# Shaping an antibody interface against a NifU family protein

The surface this antibody Fv covers is largely helical, with hydrophobic side chains lying among acidic and polar ones. It belongs to a NifU family protein from Oscillibacter, possibly a single domain of it. Every structure and binding effect described here is a computational prediction.

Target sequence: MEKRVKDLIAEINSFTSEGGFSVKFIALTAENVVKLRLEGPEVAAAQATMKSVIEQMAKTYMPEISGLEFV

Starting design: VH: EVQLVESGGGLVQPGGSLRLSCAASGFTISDDVMHWVRQAPGKGLEWVASIFVPLGWTYYADSVKGRFTISADTSKNTAYLQMNSLRAEDTAVYYCARDNNPGGNPLTGAFAYWGQGTLVTVSS VL: DIQMTQSPSSLSASVGDRVTITCRASQSGIILVAWYQQKPGKAPKLLIYSDSNLQSGVPSRFSGSRSGTDFTLTISSLQPEDFATYYCQQHSLSLYTFGQGTKVEIK

Here is the predicted structure of the unmutated complex.
Amino acid sequence: MEKRVKDLIAEINSFTSEGGFSVKFIALTAENVVKLRLEGPEVAAAQATMKSVIEQMAKTYMPEISGLEFV
Amino acid sequence: EVQLVESGGGLVQPGGSLRLSCAASGFTISDDVMHWVRQAPGKGLEWVASIFVPLGWTYYADSVKGRFTISADTSKNTAYLQMNSLRAEDTAVYYCARDNNPGGNPLTGAFAYWGQGTLVTVSS
Amino acid sequence: DIQMTQSPSSLSASVGDRVTITCRASQSGIILVAWYQQKPGKAPKLLIYSDSNLQSGVPSRFSGSRSGTDFTLTISSLQPEDFATYYCQQHSLSLYTFGQGTKVEIK
């Protein structure tokens, strides 16, 4: 589970790095919630778009994840 | 009804340039991923480029990096493919395509809507 | 990066036959596979997305499945309109690769 989550995050970073964003893995909880840190430009609209995109990627590629938490 | 119409294909000499257009209707491209896919005569499909329109991020096949540029103009609801330094192996029908978005998810990576294609011939 | 090896490259079948086409990814990873049908002179048509999801308007005789790095398109009972070339396509978030195609011909 954790290995696949880290693989997913690597794939997300492959996509998001075009805009100067990076996503860091923080933790995977016992309830299968992935804790992430989104780093990048501090523009509110771009941040909101990026969090929405990351949530859609996770839902599409790893539906076994029960949730995401941006810390 | 979603429609995509390519234009701008034609005959061009090696080393030349050509700009393809993909006019979209039935949706606004501003929330979508738009793609270019090509097919050489008698050959299979080859992905060329994609643009994540909300943020203007672009992705290219290795075979076209540095020579082709995908772009979008949301005010015209149109995607473009600027092709420079053209080679004989770029000869193909060029399709534009829109990502599949079941339930409003534009990132499934499957190409649900295609245009009719425009022929680019690169020949001396 | 990921190569998609599609097999067979062609096959002959009769109306009513069960047809199976396979794509193999060169490595495991975070990927999904779509399947397309293409008839001569036409744009491809999406059949299956995300390995096994049937695209709206596509007949239920088409199905997709996955086992490890092997992805399969099945036509449960071939119809006259199903004679075409079929492509698999892997998709990751920033890269897309098609298989070389499988031509399905009438026997």

The prefixes H: and L: mark the antibody's heavy and light chains, and unprefixed residues belong to the target. Numbering is sequential along each chain. Each round is built on and compared with the running best, initially the starting design.

## Round 1: H:W57F and L:I31G

H:Trp57, in CDR-H2, covers Phe15, Thr16, Glu18, Gly19, Phe21 and Met50, while L:Ile31 only grazes Tyr61. Replacing them with phenylalanine and glycine is predicted to be tolerated, leaving the running best unchanged. The smaller ring gives up Thr16 and Phe21 but keeps the rest, and H:Leu107 gains Phe15. The full indole appears dispensable.

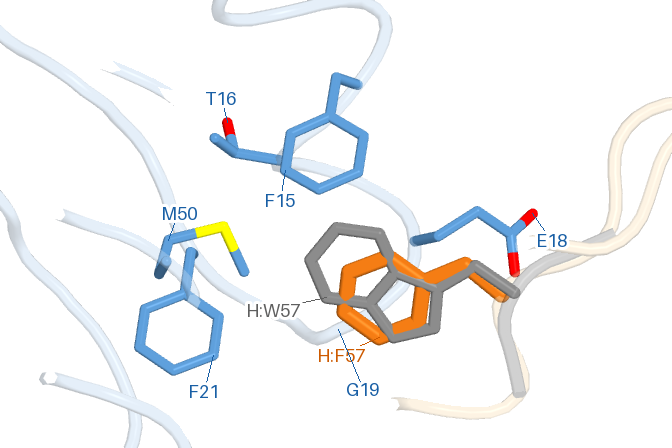
H:W57F beside Phe15, Glu18 and Met50, with the old side chain gray, the new one orange and target residues blue. Only one of the repeated predictions is pictured each time, with dashes for its possible hydrogen bonds; a bond that most other predictions lack is treated as absent in the text.

## Round 2: H:T108S and L:I31W

H:Thr108 brushes Thr60 and Tyr61, and L:Ile31 is similarly peripheral. With serine and tryptophan in their places, the predicted effect is neutral, and neither is kept. Both new residues stay at the margin, where size probably matters little.

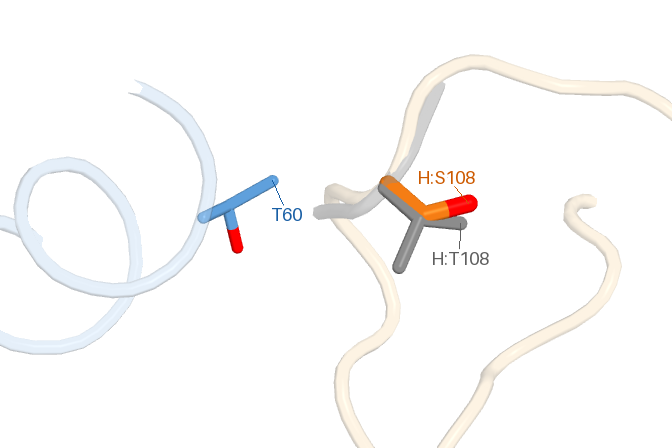
H:T108S near Thr60.

## Round 3: H:Y59I and H:L107R

H:Tyr59 lies against Phe15 and Glu18 and hydrogen-bonds to the Phe15 backbone. H:Leu107, in CDR-H3, touches Val53 and Met57. The pair of substitutions is predicted to be damaging and is discarded. Isoleucine loses the hydrogen bond and hardly reaches Glu18. Arginine meets Phe15 and makes a backbone hydrogen bond with Tyr61, but leaves Val53 and Met57. Either the lost tyrosine or a charge on hydrophobic ground could be responsible.

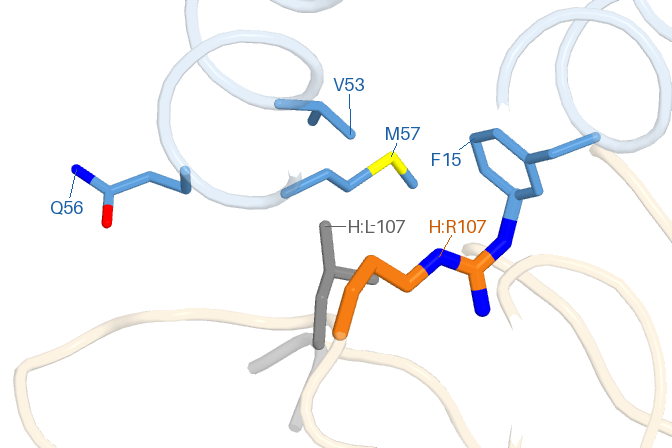
H:L107R with Phe15, Val53, Gln56 and Met57.

## Round 4: L:H91W

L:His91, in CDR-L3, makes only glancing contact with Tyr61. The tryptophan variant scores below the running best and is dropped. Its contact with Tyr61 is equally faint, so the contacts do not explain the decline.

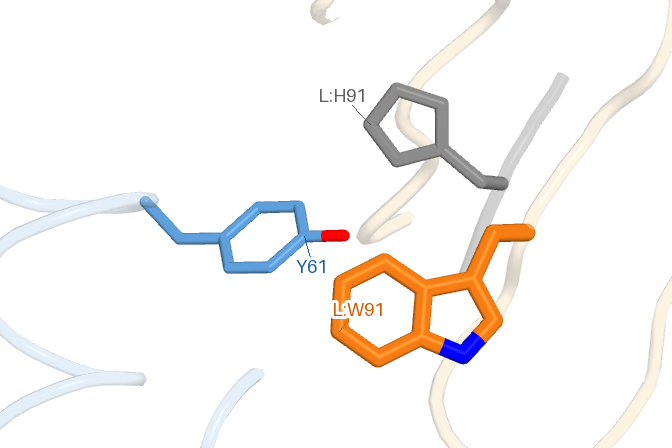
L:H91W next to Tyr61.

## Round 5: L:I30R and L:S92F

L:Ile30 rests against Asp7, Leu8 and Tyr61, and L:Ser92 hydrogen-bonds to Glu11. The predicted effect of introducing arginine and phenylalanine is negative, so both are rejected. Arginine forms a salt bridge with Glu11 and a hydrogen bond to the Tyr61 backbone, but leaves Leu8 and approaches the like-charged Arg4. Phenylalanine merely leans on Glu11, and L:Leu93 loses Ile12. Repulsion and lost hydrophobic contact may outweigh the salt bridge.

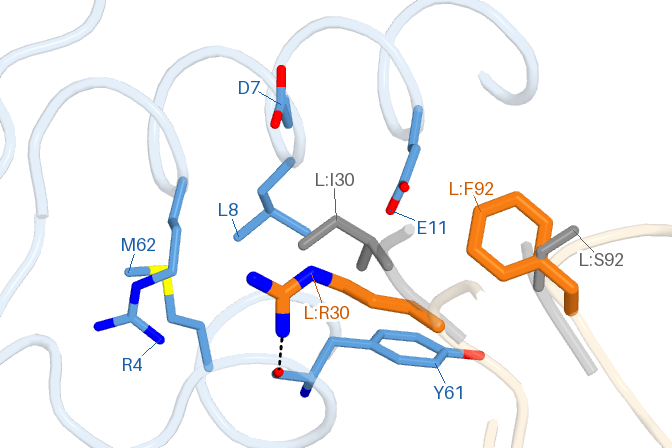
L:I30R and L:S92F among Arg4, Asp7, Leu8, Glu11 and Tyr61.

## Round 6: H:Y59F and H:N105L

These substitutions remove the hydroxyl of H:Tyr59, which bonds to the Phe15 backbone, and replace H:Asn105, which touches Gln56 and hydrogen-bonds to Thr60. The variant scores below the running best and is set aside. Phenylalanine retains Phe15 and leucine reaches Val53, Gln56 and Met57, but both hydrogen bonds disappear. Nonpolar contact seems not to make up for them.

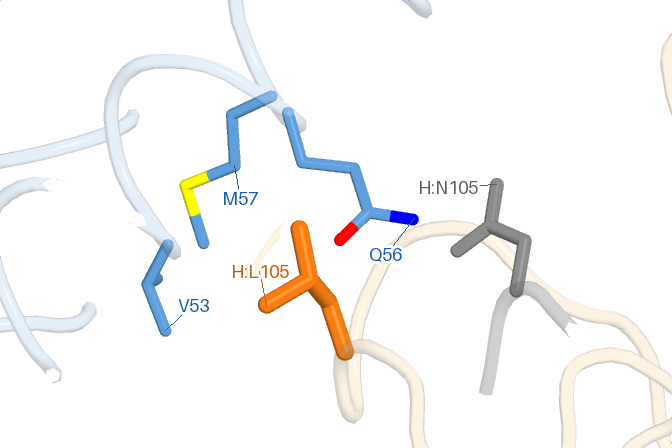
H:N105L with Val53, Gln56 and Met57, the old binder superimposed on the new pose.

## Round 7: H:Y59K and H:N105Q

The same residues, hydrogen-bonded to Phe15 and Thr60, now become lysine and glutamine. This is predicted to be damaging, and the running best stands. Lysine touches Phe15 and glutamine touches Gln56, yet neither reproduces the original bond. Polarity alone is apparently insufficient without suitable length and geometry.

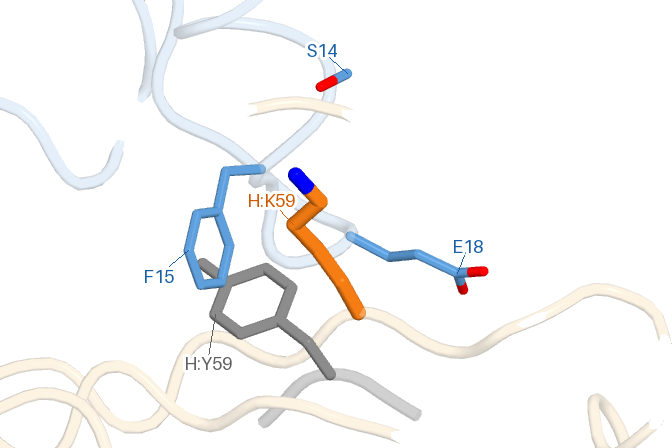
H:Y59K near Ser14, Phe15 and Glu18.

## Round 8: L:S92N

Asparagine replaces L:Ser92, a hydrogen-bond partner of Glu11. The change is predicted to be tolerated, though it is not adopted. Asparagine touches Glu11 without bonding to it, and H:Leu107 loses Val53. The serine's hydrogen bond therefore looks nonessential.

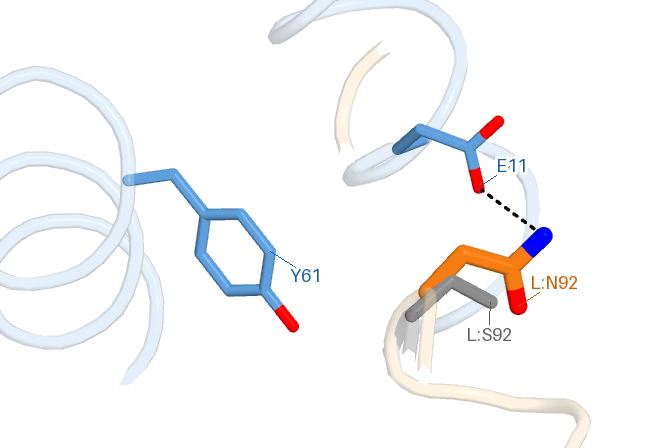
L:S92N with Glu11 and Tyr61.

## Round 9: H:W57F and L:L93F

H:Trp57 spans the patch around Phe15 and Met50, while L:Leu93 sits among Glu11, Ile12, Met57 and Tyr61. Phenylalanine at both positions is predicted to be advantageous, giving a new running best. H:Phe57 loses only Thr16, and L:Phe93 keeps the leucine's partners while adding Leu8 and Phe15. Fuller occupation of this hydrophobic site is a plausible reason, although neither substitution is tested alone.

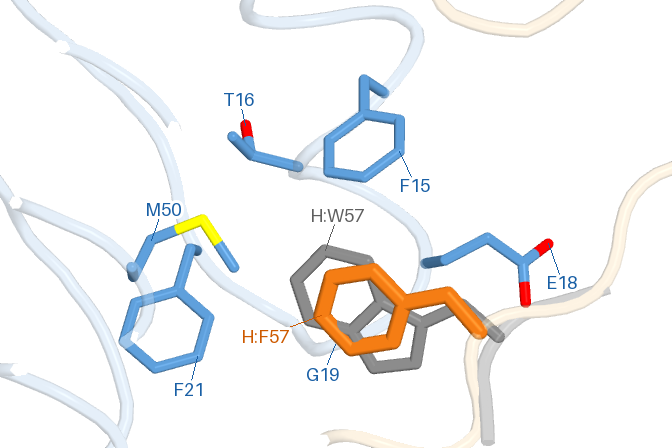
H:W57F against Phe15, Glu18, Gly19, Phe21 and Met50.

## Round 10: H:L107F and L:I31Y

H:Leu107 now touches Phe15 and Val53, and L:Ile31 still skims Tyr61. The variant with phenylalanine and tyrosine scores above the running best, and both are carried forward. H:Phe107 extends to Met57, whose flexible sulfur-containing side chain often pairs well with aromatic rings, whereas L:Tyr31 remains peripheral. The added packing may explain the gain, but the two effects are not separated.

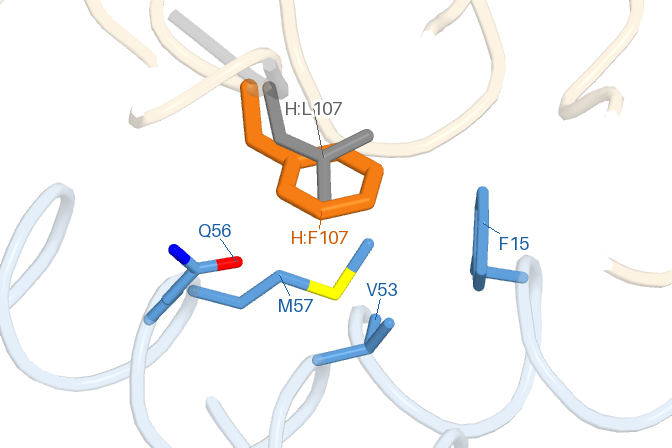
H:L107F with Phe15, Val53, Gln56 and Met57.

## Round 11: H:L55N and L:I30T

H:Leu55 contacts Ala46 and Thr49, and L:Ile30 contacts Asp7, Leu8 and Tyr61. Making both polar is predicted to be severely damaging, so neither change survives. Asparagine leaves its partners and scarcely reaches Met50, threonine loses Asp7, and H:Phe52 loses Thr49. Packing is probably weakened on both chains, with no new hydrogen bond in return.

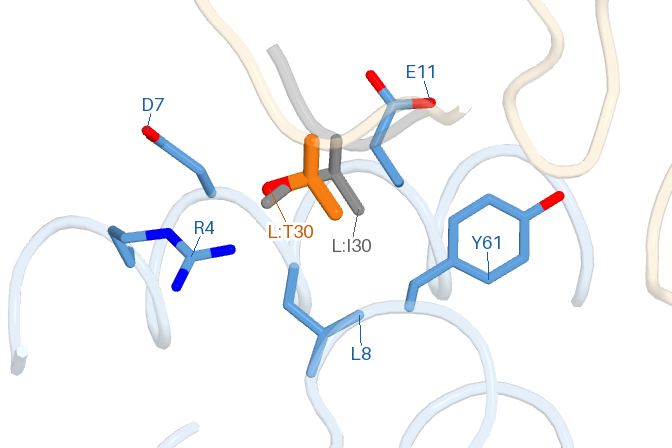
L:I30T near Asp7, Leu8 and Tyr61.

## Round 12: H:F57Y and L:Y31V

H:Phe57 touches Phe15, Glu18, Gly19, Phe21 and Met50, while L:Tyr31 just reaches Tyr61. With tyrosine and valine, the predicted effect is negative, and the running best is retained. H:Tyr57 loses Phe21 and finds no target partner for its hydroxyl, and valine stays marginal. An unsatisfied hydroxyl could be costly, but contacts shift both ways elsewhere, leaving the cause uncertain.

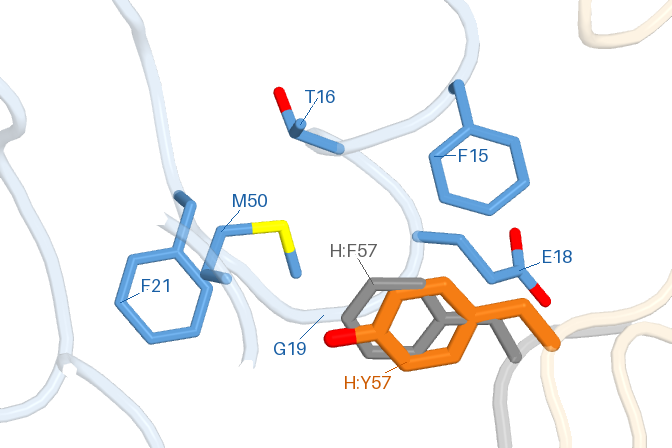
H:F57Y with Phe15, Glu18, Phe21 and Met50.

## Round 13: H:F52V

H:Phe52 lies against Phe15, Thr49 and Val53. Shrinking it to valine is predicted to be advantageous, and this variant becomes the running best. Valine keeps only Phe15, but neighboring H:Leu55 trades Ala46 for Phe15, Met50 and Val53. Removing the ring seemingly lets the leucine settle into the hydrophobic patch, outweighing small losses elsewhere.

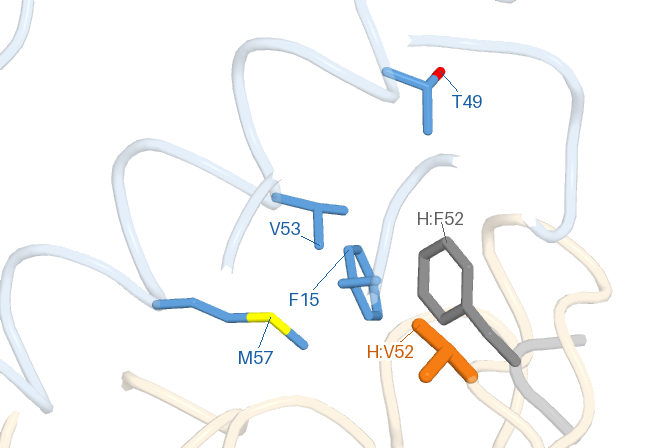
H:F52V with Phe15, Thr49, Val53 and Met57.

## Round 14: H:L55F and H:T58Y

H:Leu55 now nestles among Phe15, Thr49, Met50 and Val53, and H:Thr58 hydrogen-bonds to Glu18. The doubly aromatic variant scores below the running best and is not kept. Phenylalanine loses Phe15, while tyrosine touches Glu18 without bonding to it. Either larger residue may fit less well.

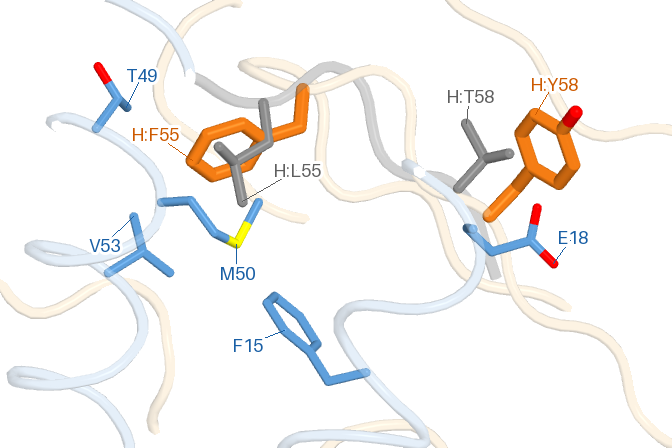
H:L55F and H:T58Y with Phe15, Glu18, Thr49, Met50 and Val53.

## Round 15: H:L55F and L:S92K

Phenylalanine again replaces H:Leu55 in the patch around Phe15 and Met50. Lysine replaces L:Ser92, which hydrogen-bonds to Glu11 and, through its backbone, to Tyr61. The predicted effect is strongly negative, and both are rejected. The ring again misses Phe15, and H:Thr58 loses its bond to Glu18. Lysine forms a salt bridge with Glu11 but gives up the Tyr61 bond. The new charge pair apparently cannot offset these losses.

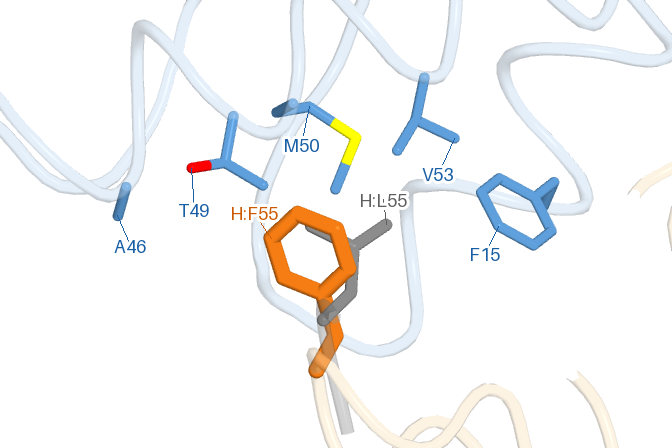
H:L55F with Phe15, Ala46, Thr49, Met50 and Val53.

## The resulting design

The best design overall comes from round 13 and carries H:F52V, H:W57F, H:L107F, L:I31Y and L:L93F. It scores far above the starting design, and its interface is predicted with confidence.

Final design: VH: EVQLVESGGGLVQPGGSLRLSCAASGFTISDDVMHWVRQAPGKGLEWVASIVVPLGFTYYADSVKGRFTISADTSKNTAYLQMNSLRAEDTAVYYCARDNNPGGNPFTGAFAYWGQGTLVTVSS VL: DIQMTQSPSSLSASVGDRVTITCRASQSGIYLVAWYQQKPGKAPKLLIYSDSNLQSGVPSRFSGSRSGTDFTLTISSLQPEDFATYYCQQHSFSLYTFGQGTKVEIK

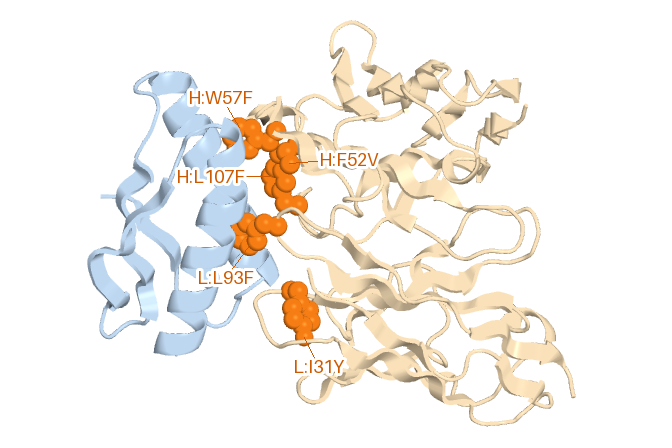
The whole final complex, with the target pale blue, the binder pale orange and side chains that differ from the start as orange spheres.

## What this target wants from a binder

The predictions favor well-fitted hydrophobic side chains over the surface formed by Leu8, Ile12, Phe15, Met50, Val53, Met57 and Tyr61. Phenylalanine suits L:93, H:107 and H:57, while aliphatic residues suit L:30 and H:55. A small residue at H:52, the only gain traced to a single substitution, appears to make room for H:Leu55.

Around this core, the predictions favor keeping the hydrogen bonds from H:Tyr59 to the Phe15 backbone, H:Asn105 to Thr60 and H:Thr58 to Glu18. Serine or asparagine serves at L:92, and the peripheral L:31 accepts widely different sizes.

They disfavor tryptophan at L:91 and, on the evidence of paired substitutions, phenylalanine at H:55, tyrosine at H:57 and polar or charged replacements for hydrophobic contacts. Both variants that gain a salt bridge to Glu11 score below the running best, so that charge pair seems a poor trade for a close fit.